# Side-chain substitutions in a nanobody against a DUF6922 protein

The target is a bacterial DUF6922 domain-containing protein, or possibly one domain of it. The site is mostly helical, with a cluster of aromatic side chains alongside charged and polar ones.

Target sequence: MVSIPEELRYLFWDTDFESLNHQKHKRYIIERILELGDEKAYRWMFKTYKSEEIIEAVKKSRNISRKTALMMCNFYDIPKEEVACLKTSFPIKH

Starting nanobody: QLQLVESGGGLVQPGGSLRLSCEASGFTSIVYNMGWYRQAPGKQRELVAYIYLMDITDYADSVKGRFTISRDNAKNTVYLQMNSLRPEDTAIYYCAKLTVWDGVVTVAYWGKGTPVTVSS

Structure prediction before any mutation:
């Protein structure tokens, strides 16, 4: 079981950090890192999760901004039409 | 239509410096995954440095502390600052657009290359 590094605590101010599990809370952790993470957070995310898991989070998330979603579409060549928060008919969290 | 255009190569003395540039043209959005490779005569092409999103960088051991990769996203351009150059840095330097998948780096596009010679 992989412990979330103490240096990433700053991303999870609104929950019990010690109770977070990298596998059980995968979607939540990826969303926070994508939206708010620095270089170290992104390095840990890429080391910890497979690309397919990160892509799934990007596609299905309603908790990342359009800017973040577009960045990840460019990075992974994800079709924009497959990404929930990029659909023009829905409100998008900033 | 997509192009990687390198510049900045040349002849330099040992201990000298060069700055290579690579502009990614024909792209409509930021190209996050870029790197520099080099190929010395009679050798296989090897990774020198790469940069991707959040300015995550990595370097070949042989150049750590001497070379710095950076980028200007507004210009879709990456740079390689090469300091403390040695004769063994002599090579053709290639810009590359990369794909990174589960830690595996592959090259999607190559530039034409820019020669660097480090010699007295």
């Amino acid at each position: 079981m992989v412990s979330i590094p103490e240096e990433l605590r700053y991303l999870f101010w609104d929950t019990d950090f010690e109770s977070l599990n990298h596998q059980k809370h995968k979607r939540y952790i990826i969303e926070r890192i994508l939206e708010l993470g620095d270089e170290k957070a992104y390095r840990w995310m890429f080391k910890t999760y497979k690309s397919e898991e990160i892509i799934e989070a990007v596609k299905k998330s309603r908790n990342i901004s359009r800017k973040t979603a577009l960045m990840m579409c460019n990075f992974y060549d994800i079709p924009k039409e497959e990404v929930a928060c990029l659909k023009t008919s829905f409100p998008i969290k900033h | 239509q997509l192009q990687l255009v390198e510049s900045g190569g040349g002849l330099v003395q040992p201990g000298g410096s060069l700055r290579l540039s690579c502009e990614a043209s024909g792209f409509t959005s930021i190209v996050y995954n870029m790197g520099w490779y080099r190929q010395a005569p009679g050798k296989q092409r090897e990774l020198v440095a790469y940069i991707y999103l959040m300015d995550i960088t990595d370097y070949a051991d042989s150049v750590k502390g001497r070379f710095t990769i950076s980028r200007d996203n507004a210009k879709n351009t990456v740079y390689l600052q090469m300091n403390s150059l040695r004769p063994e840095d002599t090579a053709i330097y290639y810009c590359a657009k990369l794909t990174v998948w589960d830690g595996v780096v592959t090259v999607a596009y190559w530039g034409k290359g820019t020669p660097v010679t480090v010699s007295s």

The structures here are computed, so every effect on binding is a prediction rather than a measurement. Numbering is sequential along each chain and follows no antibody scheme. Each mutant is compared with the parent sequence, meaning the best design at that point.

## 1. Trp101→Leu

Trp101→Leu in CDR3 leaves predicted binding about unchanged, so the parent sequence stays. Tryptophan rests against the target's Ser51, Ile55 and Tyr76, while the smaller leucine reaches only Tyr76. The contacts don't explain why that loss is tolerated.

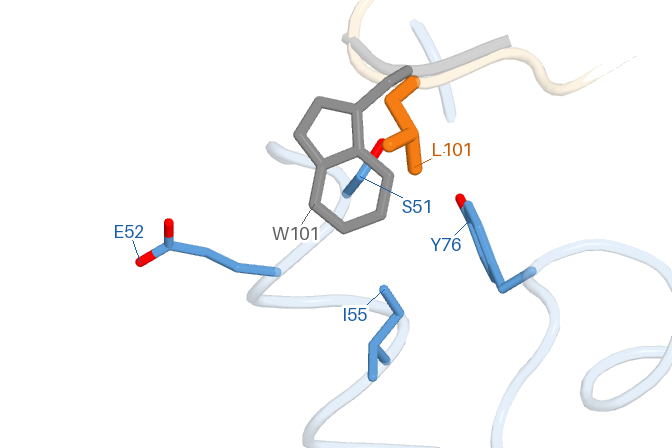
Trp101→Leu, with the old side chain gray, the new one orange, and target Ser51, Glu52, Ile55 and Tyr76 blue. Each close-up shows one of several predicted models, with close polar atoms joined by dashes; some don't hold up in repeat predictions, and the text doesn't count them.

## 2. Tyr52→Leu

With Tyr52→Leu in CDR2, predicted binding is much stronger. Tyrosine lies against target Phe46 and Phe75, whereas leucine has no consistent contact, and the binder's Leu53 also loses touch with Phe46. Lost contacts don't explain a gain, though the bulky, polar-tipped tyrosine may fit these rings awkwardly. Leu52 is carried forward.

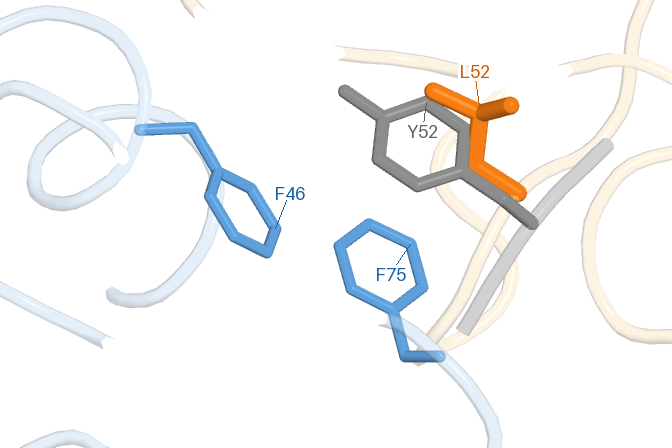
Tyr52→Leu beside target Phe46 and Phe75.

## 3. Tyr32→Pro and Asp55→Leu

Combining Tyr32→Pro in CDR1 with Asp55→Leu in CDR2 is predicted to be harmful, and neither is kept. Proline retains tyrosine's contact with target Asn74 but loses Met71. Asp55 only grazes target Glu39, while leucine settles on Tyr42.

The binder's Met54 loses target Asp38 and Tyr42, although Leu53 regains Phe46 and binder Lys97 forms a salt bridge with target Asp77. Either substitution could be responsible for the decline.

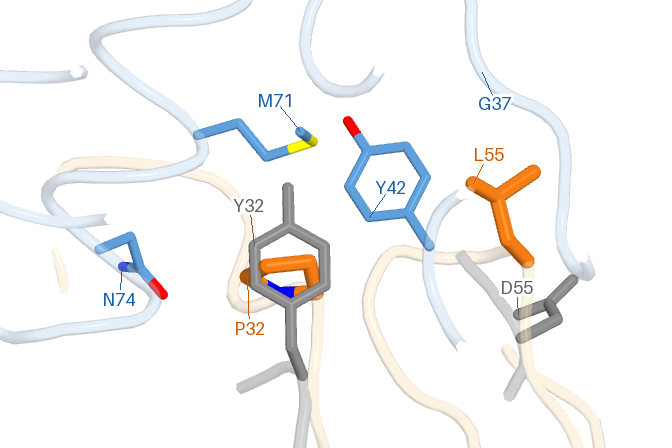
Tyr32→Pro and Asp55→Leu with target Gly37, Tyr42, Met71 and Asn74.

## 4. Val100→Tyr

Val100→Tyr in CDR3 is predicted to stabilize the complex and joins the parent sequence. Valine hardly reaches target Tyr76. Tyrosine packs against Phe46, Phe75 and Tyr76 and hydrogen-bonds to the Phe46 backbone. Its ring probably fills space in the aromatic cluster that valine leaves empty.

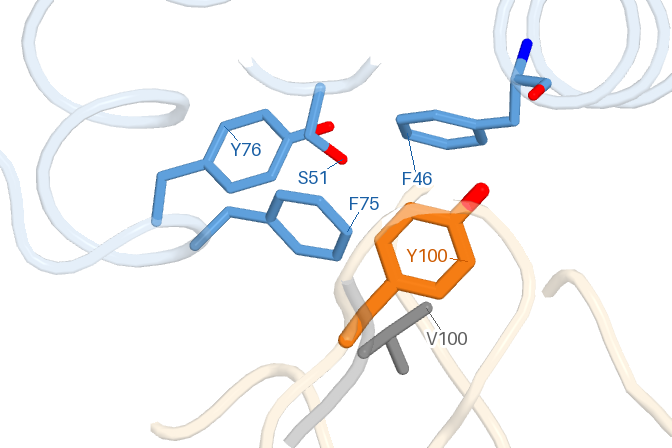
Val100→Tyr among target Phe46, Ser51, Phe75 and Tyr76.

## 5. Ile56→Arg

Predicted binding is greatly reduced by Ile56→Arg in CDR2, so isoleucine stays. Its packing against target Tyr42, Arg43 and Phe46 gives way to a positive charge near Arg43, a likely source of repulsion. The binder's Met54 gains target Glu39, but Thr57 and Tyr100 lose their hydrogen bonds to the target.

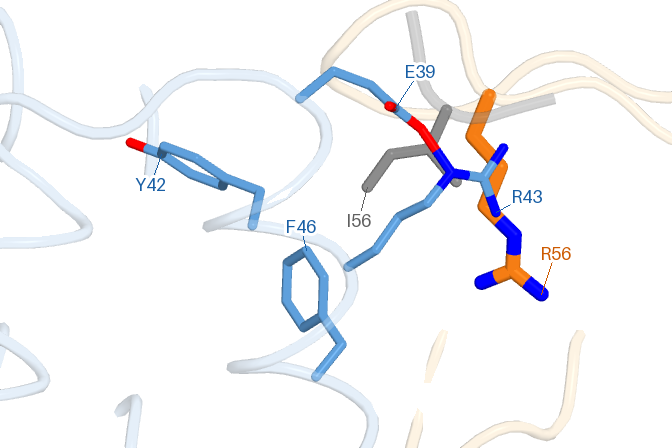
Ile56→Arg near target Glu39, Tyr42, Arg43 and Phe46.

## 6. Ile56→His and Thr57→Gln

The CDR2 mutant carrying Ile56→His and Thr57→Gln is far inferior by the score and is dropped. Histidine keeps target Arg43 but loses Tyr42 and Phe46, and the backbone hydrogen bond from binder position 57 to Arg43 disappears. Poorer hydrophobic packing at 56 would fit the arginine result too, but these two substitutions cannot be separated.

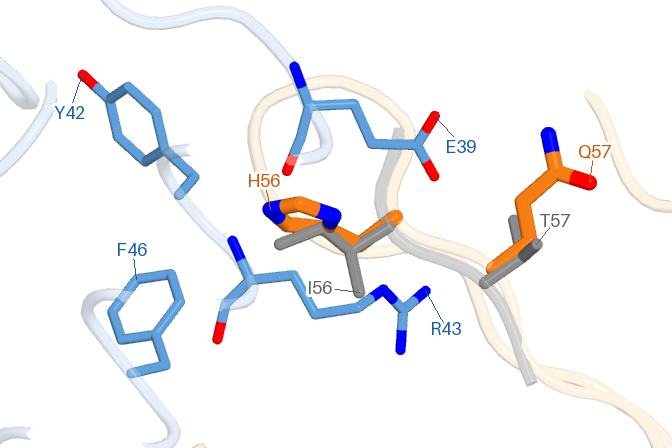
Ile56→His and Thr57→Gln with target Glu39, Tyr42, Arg43 and Phe46.

## 7. Ile30→Arg

Ile30→Arg in CDR1 is predicted to be harmless but brings no advantage, so it is not adopted. Both side chains merely brush target Asn74, suggesting a peripheral position with room for a charge.

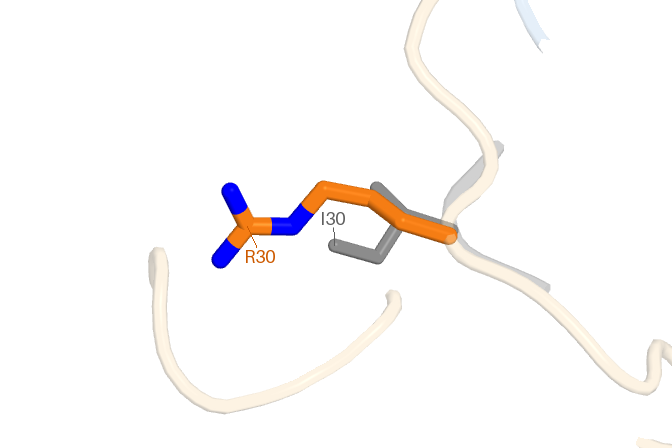
Ile30→Arg, with no target residue close enough to be drawn.

## 8. Tyr32→Asn and Asp55→Tyr

Predicted binding is weaker with Tyr32→Asn and Asp55→Tyr together, and the parent sequence stands. The short asparagine only skims target Met71, Asn74 and Phe75, where tyrosine packs against the first two. Tyr55 covers target Glu39 and Tyr42, and binder Trp101 gains Glu52.

As in mutant 3, binder Met54 loses target Asp38 and Tyr42. Bulk at 55 may displace it, but both mutants also remove the ring at 32, so the cause remains open.

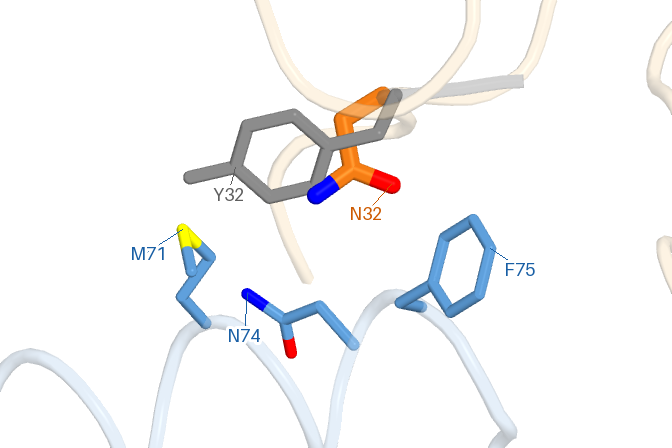
Tyr32→Asn beside target Met71, Asn74 and Phe75.

## 9. Leu53→Ile

Leu53→Ile in CDR2 is about equal by the score, so leucine remains. Both isomers contact target Tyr42 and Phe75, with isoleucine trading Met72 for Phe46 and Met71, apparently an even hydrophobic exchange. Binder Tyr100 loses its hydrogen bond to the target, which suggests that bond is not essential.

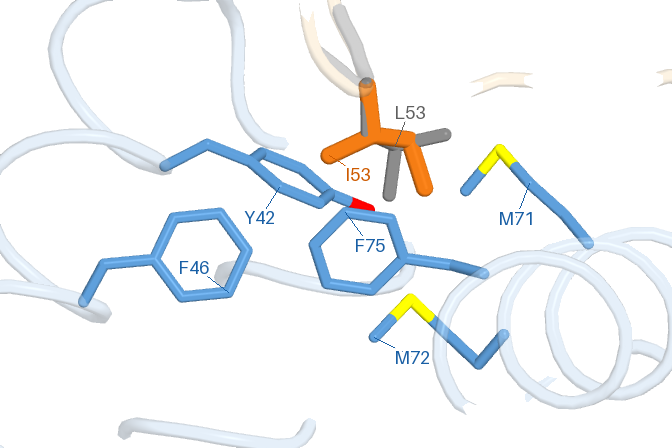
Leu53→Ile among target Tyr42, Phe46, Met71, Met72 and Phe75.

## 10. Asn33→Trp

Asn33→Trp in CDR1 is predicted to destabilize the complex severely and is discarded. Asparagine sits against target Phe75 and hydrogen-bonds to its backbone. The mutant cannot be placed reliably on the target, so its contacts are unknown, but the indole may simply be too large.

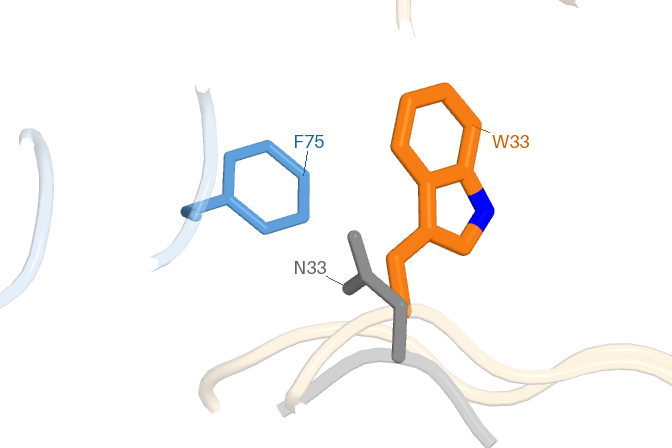
Asn33→Trp next to target Phe75.

## 11. Leu52→Lys

Leu52→Lys makes predicted binding much weaker, and leucine is retained. In this parent, leucine lightly touches target Phe75. Lysine presses against Phe46 and Phe75, while binder Tyr100 loses its hydrogen bond. Tyrosine and lysine both reach Phe46 and both fare far worse than leucine, so a long, polar-ended side chain seems unsuitable here.

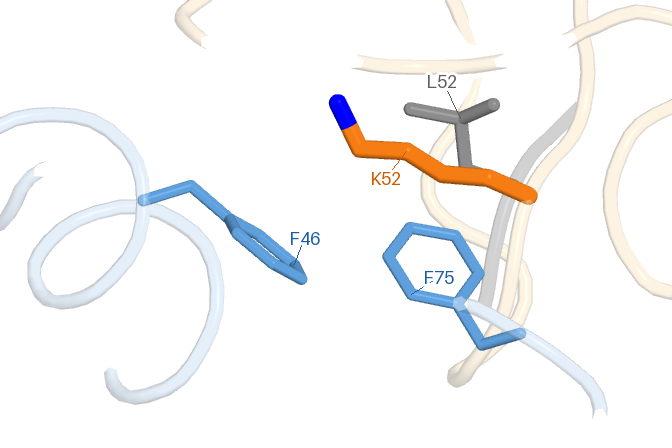
Leu52→Lys beside target Phe46 and Phe75.

## 12. Asp102→Tyr

Asp102→Tyr in CDR3 is predicted to be very harmful and is not kept. Aspartate lies against target Lys50 and forms a hydrogen-bond network with Ser51. Tyrosine keeps the bond from its own backbone to Ser51, but otherwise shifts its packing and hydrogen bonding to Glu52. Binder Tyr100 also loses its hydrogen bond. The new contacts apparently cannot replace a compact carboxylate beside the target's lysine and serine.

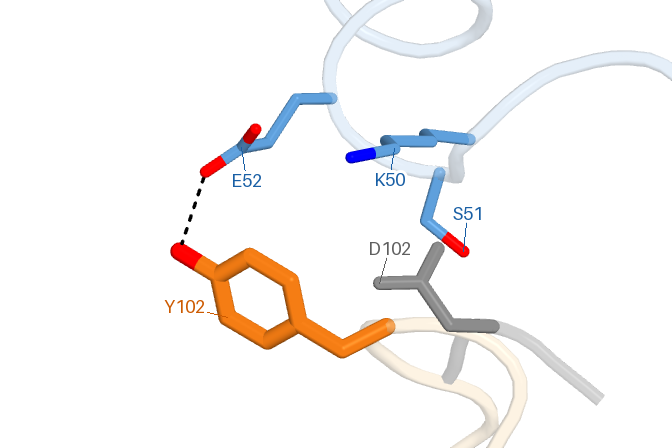
Asp102→Tyr with target Lys50, Ser51 and Glu52.

## 13. Thr106→Ser

Predicted binding is essentially unchanged by Thr106→Ser in CDR3, and threonine stays. Neither residue engages the target consistently, which fits the outcome. Binder Trp101 picks up target Glu52 without evident benefit.

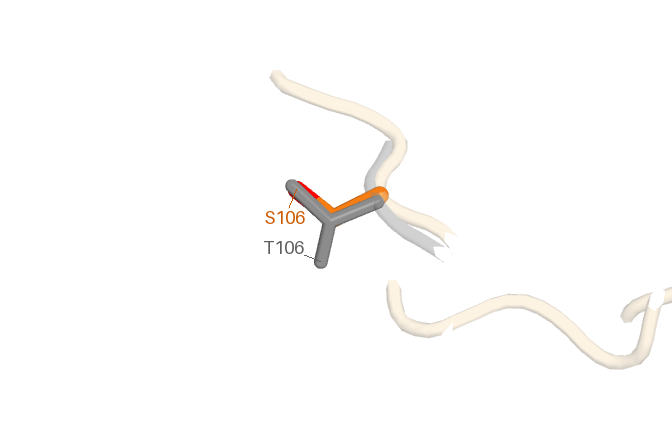
Thr106→Ser, with no target residue near enough to appear.

## 14. Asp102→Glu

Asp102→Glu is far inferior by the score, so aspartate remains. Glutamate preserves the charge, the contact with target Lys50 and the backbone-mediated bonds with Ser51. It packs against Ser51 but loses the hydrogen bond between their side chains, and binder Tyr100 loses its bond too. Taken with the tyrosine result, this suggests that aspartate's exact reach matters and charge alone is insufficient.

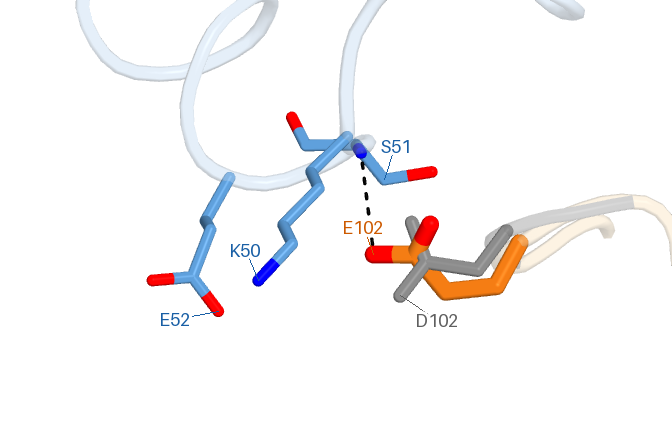
Asp102→Glu with target Lys50, Ser51 and Glu52.

## 15. Ser29→Gly and Asn33→Ala

Together, Ser29→Gly and Asn33→Ala in CDR1 are predicted to be helpful, and both enter the parent sequence. Position 29 just grazes target Asn74 either way. Alanine still rests on target Phe75 but gives up asparagine's hydrogen bond, while binder Leu52 gains packing with Phe75 and Trp101 with target Glu52. Smaller residues may let the loops seat better, though neither substitution can be credited alone.

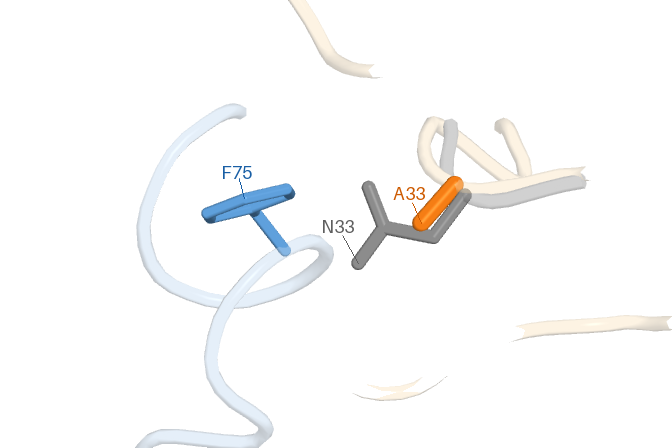
Asn33→Ala next to target Phe75.

## 16. Leu53→Trp

With Leu53→Trp, predicted binding is sharply reduced, and the mutant is set aside. Leucine nestles among target Tyr42, Phe46, Met72 and Phe75. Tryptophan yields no trustworthy bound arrangement, so overfilling a space that suits leucine or isoleucine is only an inference.

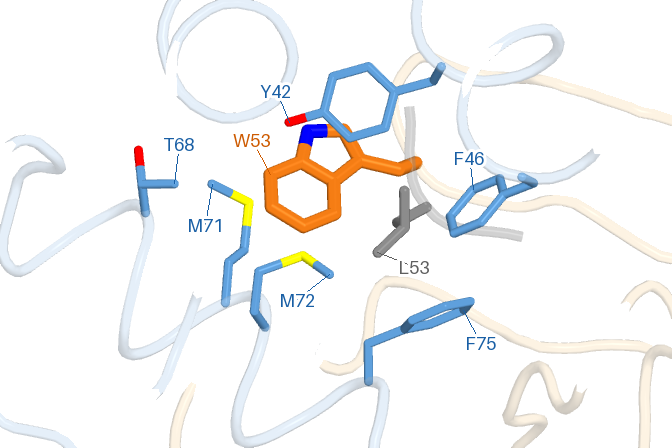
Leu53→Trp among target Tyr42, Phe46, Thr68, Met71, Met72 and Phe75.

## 17. Met54→Val

Met54→Val in CDR2 is predicted to be neutral, leaving the parent sequence as it is. Both residues contact target Asp38 and Tyr42, so a shorter hydrophobic side chain appears sufficient.

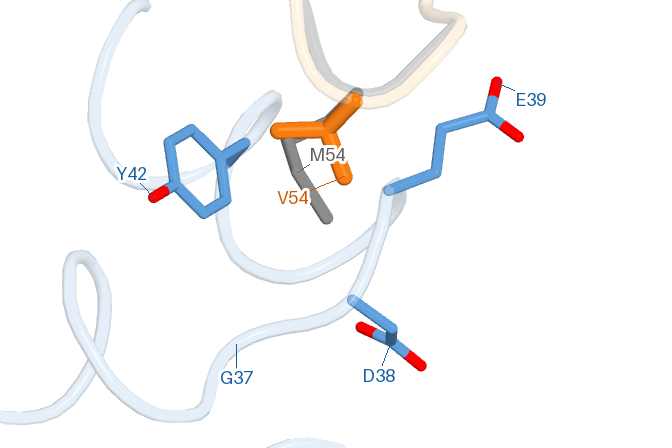
Met54→Val near target Gly37, Asp38, Glu39 and Tyr42.

## 18. Thr57→Ser

Thr57→Ser leaves predicted binding about the same and is not adopted. The hydrogen bond to target Arg43 comes from the binder's backbone and survives, so threonine's methyl group seems dispensable.

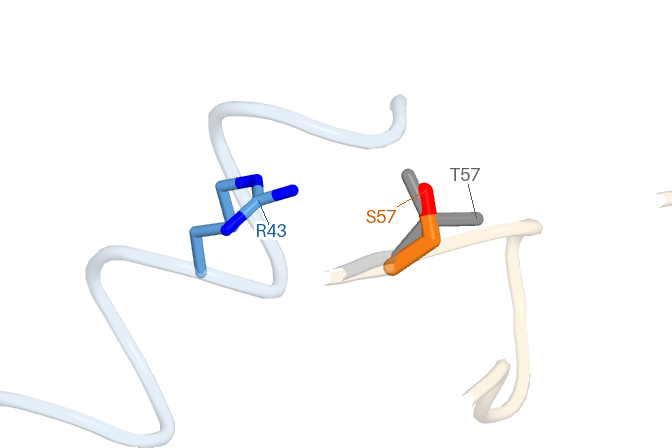
Thr57→Ser beside target Arg43.

## The best design and what this target wants

The best design carries Ser29→Gly, Asn33→Ala, Tyr52→Leu and Val100→Tyr. Its predicted binding is much stronger than the starting nanobody's, and its interface is modelled with confidence.

Final sequence: QLQLVESGGGLVQPGGSLRLSCEASGFTGIVYAMGWYRQAPGKQRELVAYILLMDITDYADSVKGRFTISRDNAKNTVYLQMNSLRPEDTAIYYCAKLTYWDGVVTVAYWGKGTPVTVSS

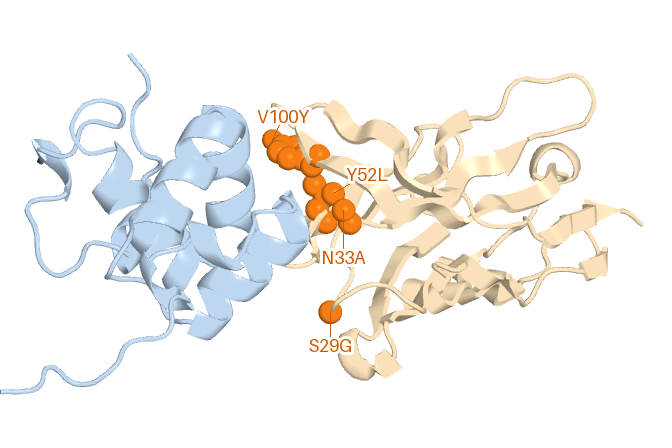
The whole final complex, with the target pale blue, the binder pale orange, and side chains that differ from the start as orange spheres.

The predictions favor well-sized hydrophobic side chains against the target's Tyr42, Phe46, Phe75 and Tyr76. On the binder, that means leucine at 52, leucine or isoleucine at 53, methionine or valine at 54, isoleucine at 56 and tyrosine at 100. Position 101 accepts tryptophan or leucine. In CDR1, Tyr32 covers target Met71 and Asn74, and Ala33 is favored together with Gly29.

The preferred polar anchor is binder Asp102 at target Lys50 and Ser51, while threonine or serine at 57 supplies a backbone bond to target Arg43.

The same predictions argue against tryptophan at 33 or 53, long polar-ended residues at 52, positive charge at 56, and even a slightly longer acid at 102. They also disfavor removing the ring at 32 while enlarging 55, and pairing His56 with Gln57.